A nanobody against a PqqD family protein, one trial at a time

The target is a PqqD family protein from Streptomyces, and the sequence used here may be a single domain of it.

Target sequence: MTARYRRNDQIIDRVEPDGEYFLFNPITAKFNKLNRIAGLVWEVLGETHELDGLTDAVFKRVKGVDRSTLEADLRRLLDDMESRDLVVVDA

Starting nanobody, with residues in both chains numbered sequentially from the first one shown: QVQLVESGGGLAKPGGSLRLSCVATGTILRLPLLGWYRQAPGKDRELVAEIDIGGTTNYADSVKGRFTISRDDAKNAVYLQMSDLKSEDTAVYYCNILALILRGGKRKIPDYWGQGTRVTVSS

Backbone model:
């Protein structure tokens, strides 16, 4: 089955007035500021997604990149977010 | 309820030093981000320095190498050591913190601002 991505439920988020996301893991005591694209991914992962659906949702909201390039970038970003305990992958 | 107590401002000569302190009181679970902002007359408030709970720092270019931010989590405190002060450092300095608290049984991370402490560098 295709991998599904979701937020780590332990993360406490804060969104700034300008749309910037700050994420805090109270168990590991790690703090993360998200760049614009990571913030969009985090926002979209308010619901669980496969990579294809996640890419479609982000693609609607960005400019200057083709979809295949975006999908590859998002795969790398999701791997990074998983390594930082922000995202969980369900196979 | 969280309260901030700022101290350490005042008058300095060019090349001098000051140390700003900000202590947070109240029921605080963690302090994910602590920082200092400043506002000079006629200018917008700007970030001076911040330090996250992991110890990662971020400084405005105008203060790199002269100012050092630090934190003491046992005291819920953040400090700004200001060295080699210049007239352009004259401003009101504000402590800003993000605090993890319980509100209505839920964990939230509101921000809090100090009242400001004046720093004047006169030449």
């Amino acid at each position: 089955m295709t991998a599904r991505y979701r937020r780590n439920d332990q993360i406490i988020d804060r969104v700034e007035p300008d749309g910037e996301y700050f994420l805090f893991n109270p168990i590991t005591a790690k703090f993360n500021k998200l760049n614009r694209i990571a913030g969009l991914v985090w926002e979209v992962l308010g619901e669980t997604h496969e990579l294809d659906g996640l890419t479609d949702a982000v693609f609607k909201r960005v400019k200057g990149v083709d979809r295949s390039t975006l999908e590859a970038d998002l795969r790398r970003l999701l791997d990074d977010m998983e390594s930082r305990d922000l995202v969980v992958v369900d196979a | 309820q969280v309260q901030l107590v700022e101290s350490g401002g005042g008058l300095a000569k060019p090349g001098g030093s000051l140390r700003l302190s900000c202590v947070a009181t109240g029921t605080i679970l963690r302090l994910p981000l602590l920082g200092w902002y400043r506002q000079a007359p006629g200018k917008d408030r700007e970030l001076v320095a911040e330090i996250d709970i992991g110890g990662t720092t971020n400084y405005a270019d105008s203060v790199k190498g002269r100012f050092t931010i630090s934190r003491d989590d046992a005291k819920n405190a953040v400090y700004l050591q200001m060295s080699d002060l210049k007239s352009e450092d004259t401003a009101v300095y504000y402590c800003n913190i993000l605090a993890l608290i319980l509100r209505g049984g839920k964990r939230k991370i509101p921000d809090y601002w100090g009242q400001g402490t004046r720093v004047t560098v006169s030449s």

Every structure described here is a computed model, and every verdict on binding comes from a structure prediction model's confidence in the interface, not from a laboratory measurement.

Trial 1 combines two substitutions, E50W + I109Q. In the starting design, which serves as the first template, the binder's Glu50 in CDR2 forms a salt bridge with the target's Lys33. The binder's Ile109, in CDR3, rests against the target's Ile12 and Phe24, and its backbone hydrogen-bonds to the target's Arg14. The double variant ranks far lower than the template, which therefore stays as it is. The prediction doesn't settle on a binding arrangement, so there are no new contacts to read. Tryptophan has no charge to offer Lys33, and glutamine is more polar than isoleucine beside Ile12 and Phe24. Either change could plausibly do harm, and the pair can't tell us which matters more.

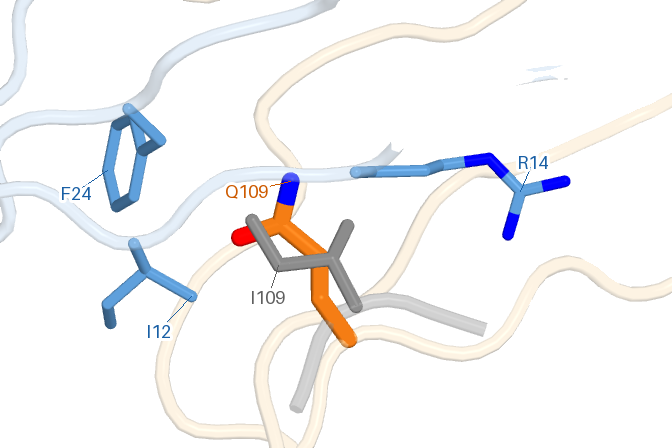
Close-up of I109Q laid onto the earlier design's pose, with the old side chain in gray, the new one in orange and the target's Ile12, Arg14 and Phe24 in blue. These views use one predicted model apiece and draw its polar contacts as dashes; some don't hold up in repeat predictions, and the text doesn't count them.

Trial 2 pairs L33Y with P110G. The binder's Leu33, in CDR1, lies against the target's Phe31, while Pro110, in CDR3, only grazes the target's Arg14. The combination is predicted to destabilize the complex severely, and the template is kept. Again the model gives no trustworthy placement. Tyrosine brings extra bulk and a polar hydroxyl to a spot held by a compact, nonpolar side chain, and glycine makes the loop more flexible than proline does. Both are possible causes, and this trial doesn't separate them.

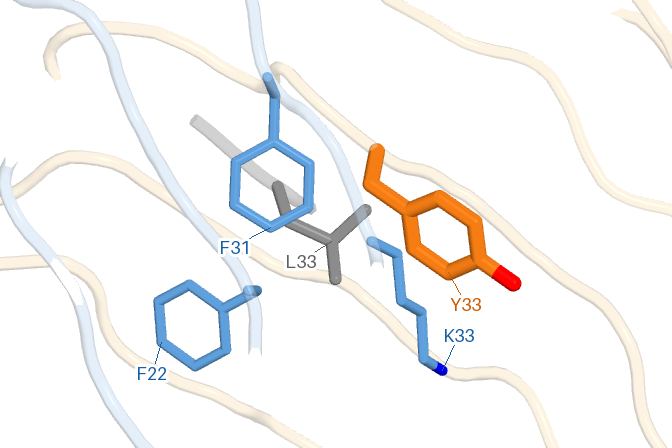
Close-up of L33Y, with the target's Phe22, Phe31 and Lys33.

Trial 3 makes a single substitution, P110E, at the same CDR3 position. The proline's contact with the target's Arg14 is slight, and a glutamate there might be expected to attract that positive charge. Against the template, however, the variant ranks far lower and is set aside. No reliable interface is predicted, so the hoped-for charge pairing can't be seen. One possible reason is that the binder's neighboring Asp111 already forms a salt bridge with Arg14, so a second acid beside it adds negative charge where the need is already met.

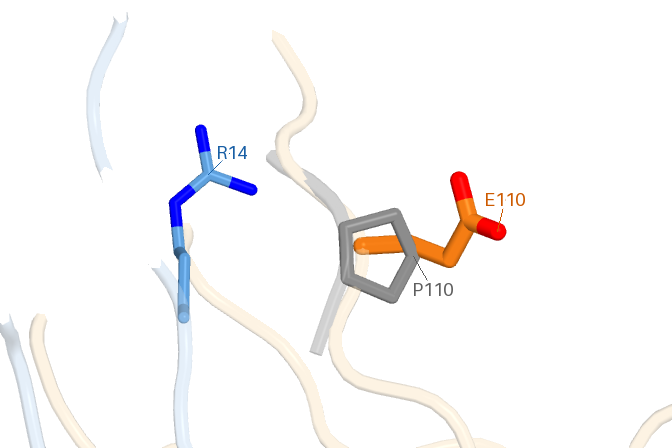
Close-up of P110E laid onto the earlier design's pose, with the target's Arg14.

Trial 4 is I53Y, in CDR2. The binder's Ile53 nestles against the target's Phe24 and Ala29. Tyrosine is aromatic and could in principle stack on a phenylalanine, but it is also much larger. The variant is predicted to destabilize the complex by a wide margin, and Ile53 remains in the template. With no dependable pose to inspect, the likeliest explanation is size: the space beside Ala29 may not have room for a tyrosine ring.

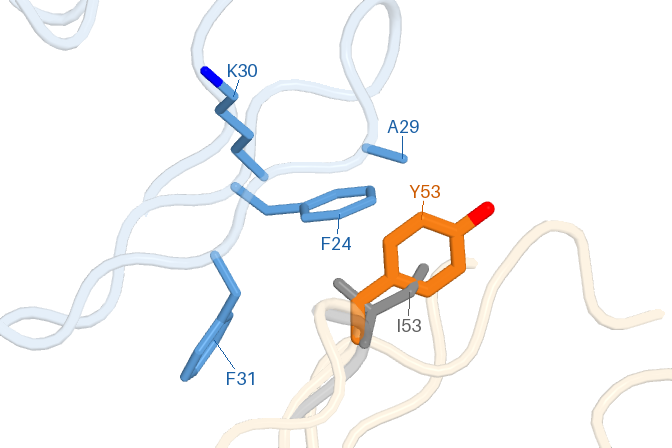
Close-up of I53Y laid onto the earlier design's pose, with the target's Phe24, Ala29, Lys30 and Phe31.

Trial 5 joins L98M + P110K, both in CDR3. The binder's Leu98 touches three target residues, Arg14, Phe22 and Phe31, and Pro110 has its marginal contact with Arg14. This pair ranks far below the template, which is unchanged. The model finds no convincing arrangement for it. Lysine places a positive charge near the target's positively charged Arg14, and that repulsion is a reasonable suspect. Methionine is nonpolar like leucine but longer and more flexible, and its share of the effect remains unknown.

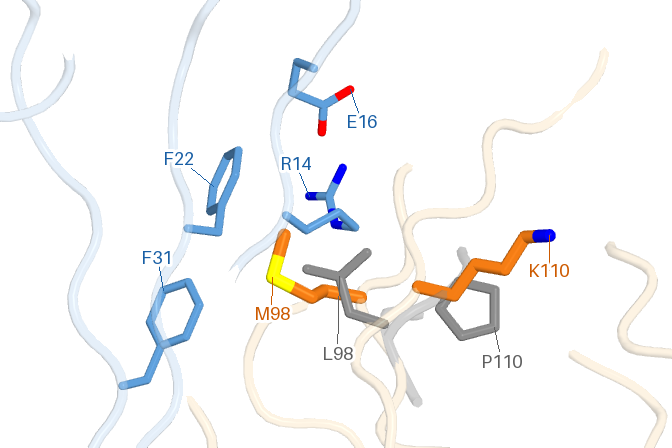
Close-up of L98M + P110K, with the target's Arg14, Glu16, Phe22 and Phe31.

Trial 6 is R107F. The binder's Arg107, in CDR3, lies along the target's Ile12. Phenylalanine would exchange a long, charged side chain for an aromatic, nonpolar one, which looks reasonable next to an isoleucine. The prediction goes strongly the other way: the complex is expected to be much less stable, and the arginine stays. The modelled interface is too uncertain to show what phenylalanine does, and the contact with Ile12 alone doesn't explain so large a drop.

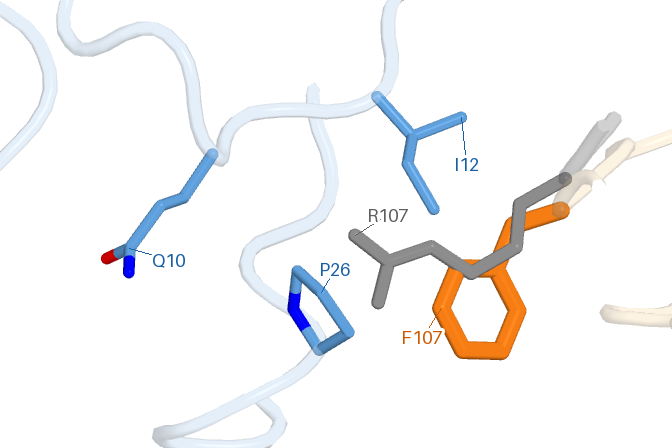
Close-up of R107F, with the target's Gln10, Ile12 and Pro26.

Trial 7 returns to CDR1 with L33D. Leu33 of the binder covers part of the target's Phe31, and the substitution puts a negative charge there instead. The target's Lys33 is in the same region, so an attraction is conceivable. The variant nevertheless ranks far lower, and the template keeps its leucine. No confident contacts emerge, to Lys33 or anything else. A likely reason is that a charged side chain is a poor partner for the nonpolar ring of Phe31.

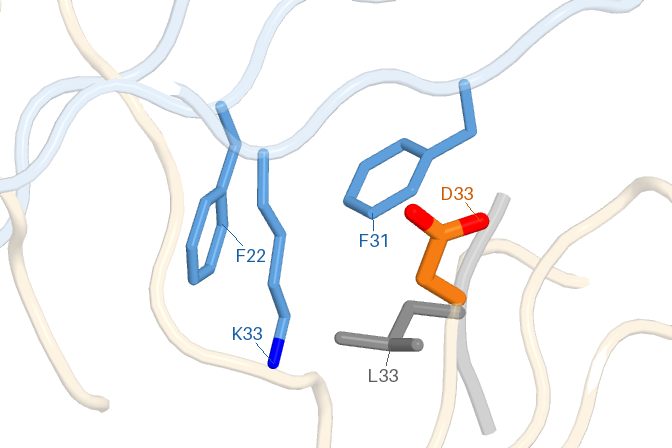
Close-up of L33D laid onto the earlier design's pose, with the target's Phe22, Phe31 and Lys33.

Trial 8, P32D, tests the neighboring position. The binder's Pro32 contacts two aromatic residues of the target, Phe24 and Phe31. Swapping it for aspartate is predicted to weaken binding greatly, so the template again carries on unaltered. The model offers no settled interface for the variant. The inference is the same as for the previous trial: a negative charge gains little from two phenylalanines, and the nonpolar surface of proline is given up.

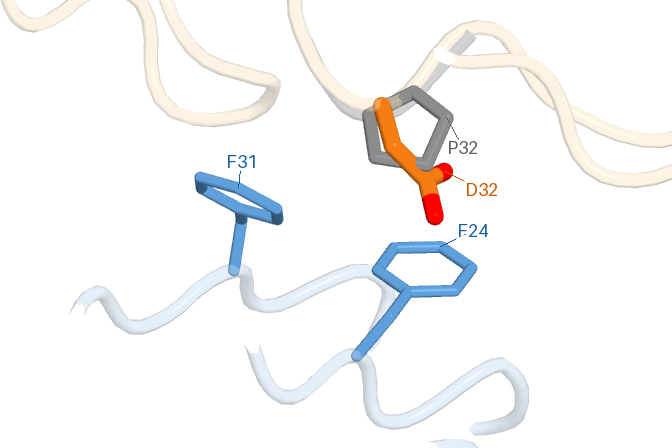
Close-up of P32D laid onto the earlier design's pose, with the target's Phe24 and Phe31.

Trial 9 is P110L, which keeps position 110 nonpolar but removes the proline ring. The original residue makes only its faint contact with the target's Arg14, so there seems little to lose. Yet the variant ranks far lower than the template and isn't carried forward. Its pose can't be trusted, and the contacts don't account for the size of the fall. Proline restricts the backbone in a way leucine doesn't, so a change in the shape of CDR3 is one possibility.

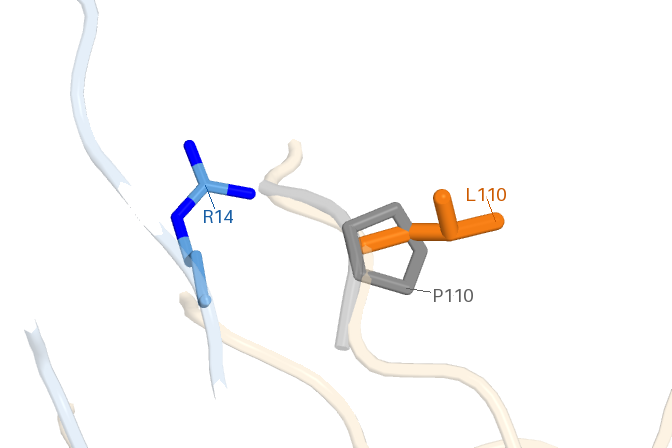
Close-up of P110L laid onto the earlier design's pose, with the target's Arg14.

Trial 10 changes two adjacent CDR1 residues at once, P32T + L33R. Together, Pro32 and Leu33 of the binder cover the target's Phe31, and Pro32 also reaches Phe24. The double variant is predicted to destabilize the complex strongly, leaving the template in place. No clear binding mode is found. Threonine is more polar than proline, and arginine sets a positive charge near Phe31 and in the neighborhood of the target's Lys33. Both changes suit the site poorly on paper, but their effects can't be divided.

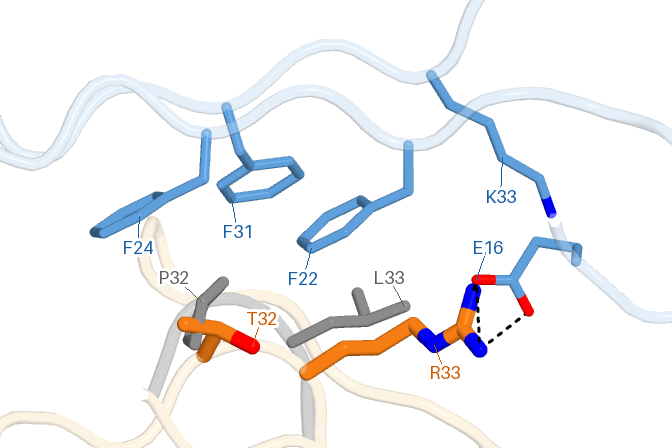
Close-up of P32T + L33R, with the target's Glu16, Phe22, Phe24, Phe31 and Lys33.

Trial 11 is L98W. The binder's Leu98 sits among the target's Arg14, Phe22 and Phe31, and tryptophan would offer a broad aromatic surface to the same group. The variant ranks lower, by a plain margin rather than an extreme one, and the template stands. The prediction is too unsure to assign contacts. Since tryptophan is nonpolar enough for such surroundings, its bulk is the more probable difficulty.

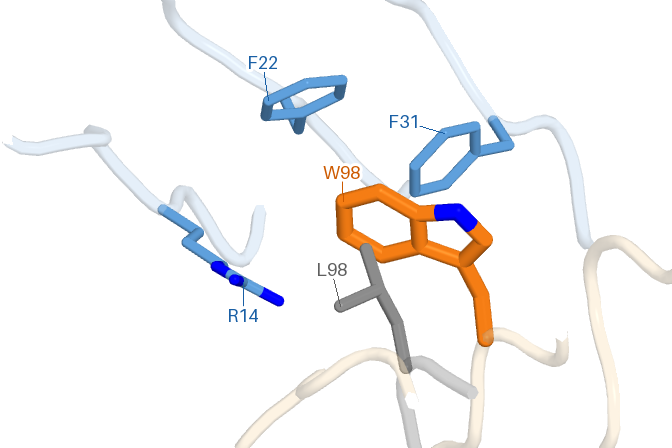
Close-up of L98W, with the target's Arg14, Phe22 and Phe31.

Trial 12 is L33V, the mildest change so far at this position. Leucine and valine are both nonpolar, but valine is smaller, and the residue's partner is still the target's Phe31. The variant ranks lower than the template, clearly though not drastically, and so leucine is retained. No firm pose supports a detailed reading. Because polarity barely changes, the loss of size is the natural suspect: valine may cover less of the phenylalanine.

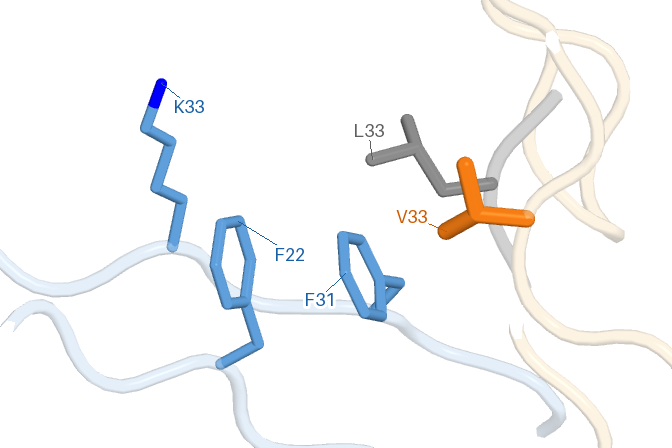
Close-up of L33V, with the target's Phe22, Phe31 and Lys33.

Trial 13 is L98R. It replaces the leucine that touches the target's Arg14, Phe22 and Phe31 with a long, positively charged side chain. The target's Glu16 is nearby and could in principle attract it. The variant is predicted to be far less stable in complex, and the template is unchanged. No believable interface appears, so a pairing with Glu16 can't be claimed. The probable problem is charge, since the new arginine would sit near the target's own Arg14 and against two nonpolar rings.

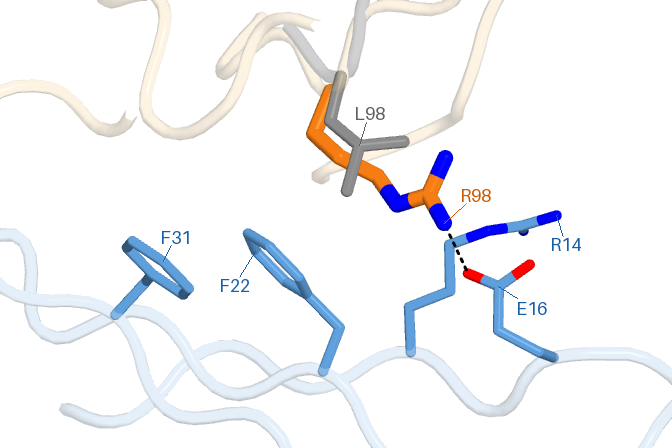
Close-up of L98R, with the target's Arg14, Glu16, Phe22 and Phe31.

Trial 14 is R30A, in CDR1. The binder's Arg30 lies against the target's Phe24. Alanine removes most of the side chain and all of its charge. This variant ranks far higher than the template and becomes the new template, so Ala30 is carried forward. In the model, Ala30 still touches Phe24, so the contact survives with a much smaller residue. A likely reason for the gain is that a charged arginine had little to pair with at this nonpolar spot, though the contact list by itself doesn't explain so large an effect.

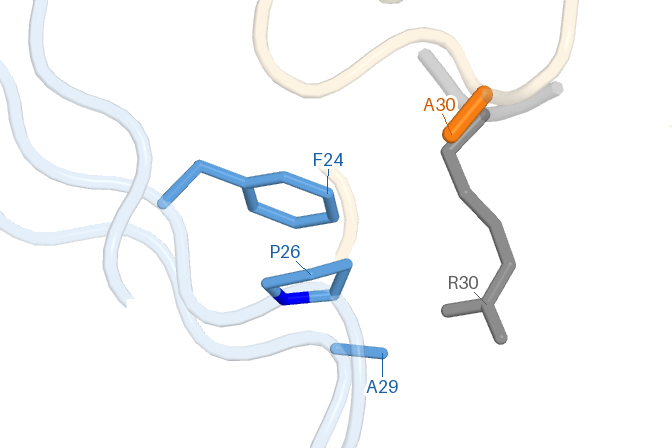
Close-up of R30A, with the target's Phe24, Pro26 and Ala29.

Trial 15 is D111F, made on the template containing Ala30. The binder's Asp111, in CDR3, contacts the target's Arg14 and forms a salt bridge with it. Phenylalanine gives up that charge pairing. Even so, the variant ranks higher and is adopted as the template. Phe111 now lies against the target's Arg14, Glu16 and Phe22. Nearby, the binder's Ile109 gains contact with Asp13 but loses its backbone hydrogen bond to Arg14, and Leu98 lets go of Arg14 and Phe22. The broader nonpolar contact, including ring against ring at Phe22, probably outweighs the lost salt bridge.

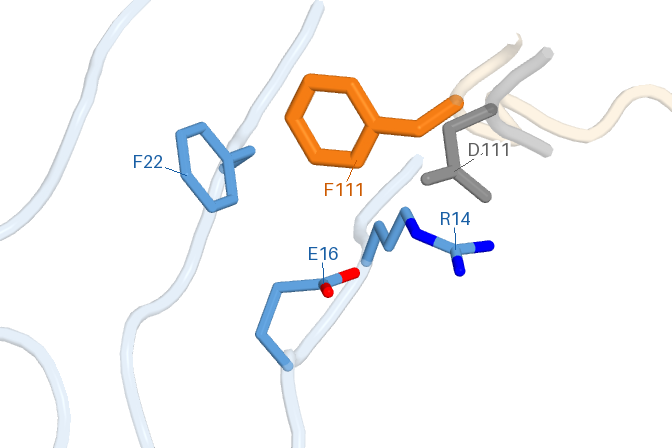
Close-up of D111F, with the target's Arg14, Glu16 and Phe22.

Trial 16 is I109T. In the current template, the binder's Ile109 touches the target's Ile12, Asp13 and Arg14. Threonine is similar in shape but shorter, and it carries a hydroxyl group. The outcome is a predicted collapse in ranking, and the template keeps isoleucine. The model no longer gives a dependable interface. Reduced nonpolar contact with Ile12 is a fair inference, and it agrees with the poor showing of the polar glutamine at this position in the first trial, where a second substitution was also present.

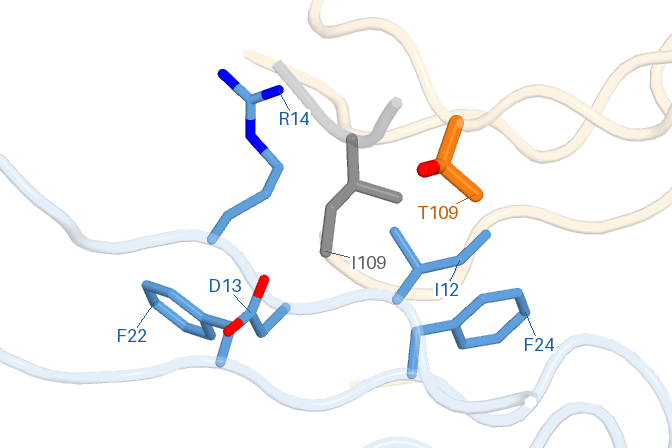
Close-up of I109T, with the target's Ile12, Asp13, Arg14, Phe22 and Phe24.

Trial 17 is K108R, a swap of one positively charged residue for another. The binder's Lys108, in CDR3, has only a fringe contact with the target's Ile12. The variant ranks level with the template, and since it offers no improvement it isn't carried forward. Arg108 makes the same slight contact with Ile12. Charge is conserved and the residue does little at the interface, so a neutral result is unsurprising.

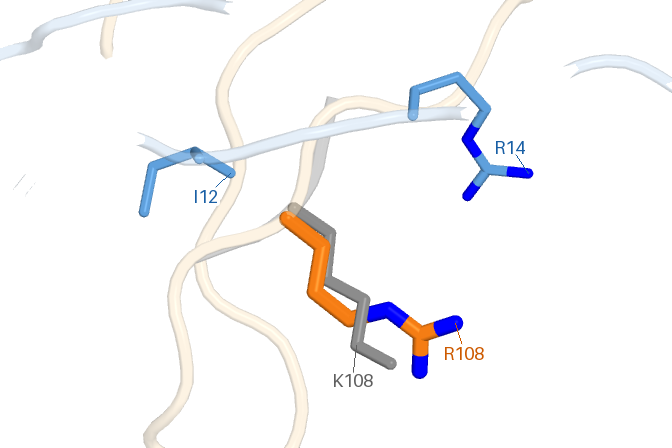
Close-up of K108R, with the target's Ile12 and Arg14.

Trial 18 is I53L, which revisits CDR2 with a side chain of the same size and polarity but a different branching pattern. The binder's Ile53 touches the target's Phe24 and Ala29. Despite the close similarity, the variant is predicted to destabilize the complex greatly, and isoleucine stays. Here the model does show contacts. Leu53 still meets Phe24 and Ala29, but elsewhere Ala30 loses Phe24, while Pro32 and Asp52 both lose Phe31. The leucine's different shape may shift how the surrounding loops settle on the target.

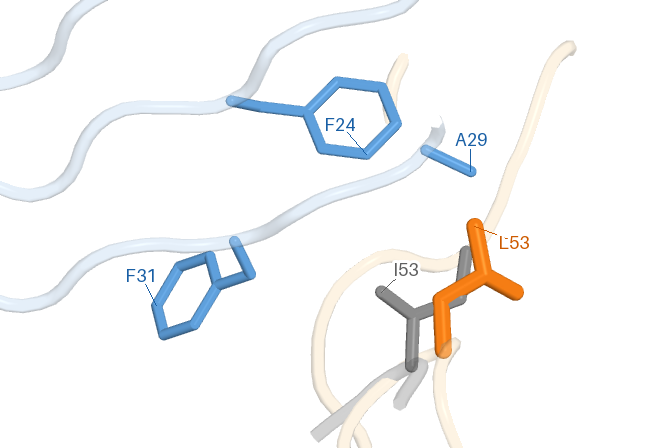
Close-up of I53L, with the target's Phe24, Ala29 and Phe31.

Trial 19 combines I109L + P110E on the template that holds Ala30 and Phe111. Ile109 of the binder touches the target's Ile12, Asp13 and Arg14, and Pro110 merely skims Arg14. The pair ranks higher, and both substitutions enter the template. Leu109 keeps its three partners, adds Phe24, and has a backbone hydrogen bond to Arg14. Glu110 forms a salt bridge with Arg14. Leu98 regains Phe22, and Leu100 now also reaches Ile12. The same P110E ranked far lower on the starting design, where Asp111 was already paired with Arg14. With Phe111 in its place, the arginine may be free for Glu110, although the contribution of I109L can't be separated out.

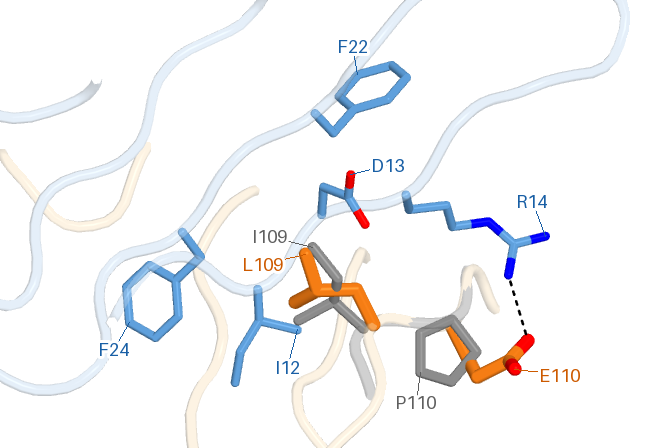
Close-up of I109L + P110E, with the target's Ile12, Asp13, Arg14, Phe22 and Phe24.

The template after this trial is the best design overall. It carries R30A, I109L, P110E and D111F, and it ranks far higher than the starting nanobody, with a confidently predicted interface.

Final nanobody: QVQLVESGGGLAKPGGSLRLSCVATGTILALPLLGWYRQAPGKDRELVAEIDIGGTTNYADSVKGRFTISRDDAKNAVYLQMSDLKSEDTAVYYCNILALILRGGKRKLEFYWGQGTRVTVSS

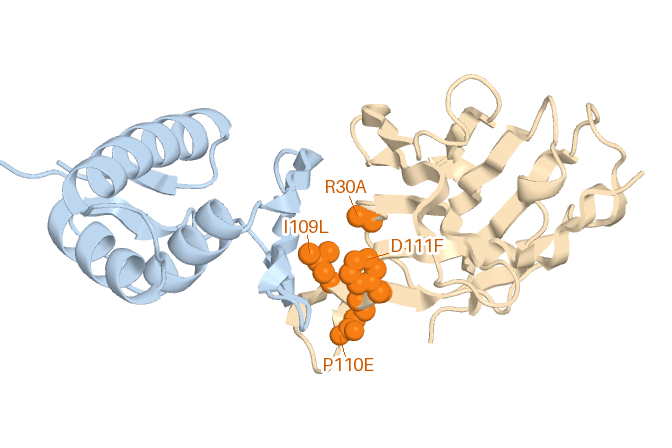
The whole final complex, with the target in pale blue, the binder in pale orange and the side chains that differ from the start shown as orange spheres.

Taken together, the predictions favor a binder that lays nonpolar side chains over the target's Phe22, Phe24, Phe31 and Ile12, and saves its charges for the target's Arg14 and Lys33.

In CDR1, position 30 favors a small, neutral residue over arginine, although alanine is the only replacement tried. Position 32 favors proline, and aspartate does badly there. Position 33 favors leucine: valine, slightly smaller, ranks lower, and aspartate much lower. Tyrosine and arginine also fare badly at 33, but only alongside a second change.

In CDR2, position 53 is exacting. It favors isoleucine over both the bulky tyrosine and the closely related leucine, so keeping the right contacts isn't always enough. Glu50 pairs with Lys33 in the final model and is worth keeping, though its only replacement came together with another substitution.

In CDR3, position 98 favors leucine over tryptophan and arginine, and probably over methionine, which was tried only in a pair. Position 107 favors arginine over phenylalanine, for reasons the contacts leave open, while position 108 tolerates either lysine or arginine. Position 109 calls for a sizeable nonpolar side chain: isoleucine and leucine both appear in favored designs, while threonine fails. Position 111 favors phenylalanine over aspartate. Position 110 depends on its surroundings, as glutamate does poorly beside Asp111 but is part of the best design beside Phe111 and Leu109.

What to avoid, on these predictions, is charge set against the phenylalanines, extra bulk at positions 53 and 98, and the assumption that a substitution judged in one template will behave the same way in another.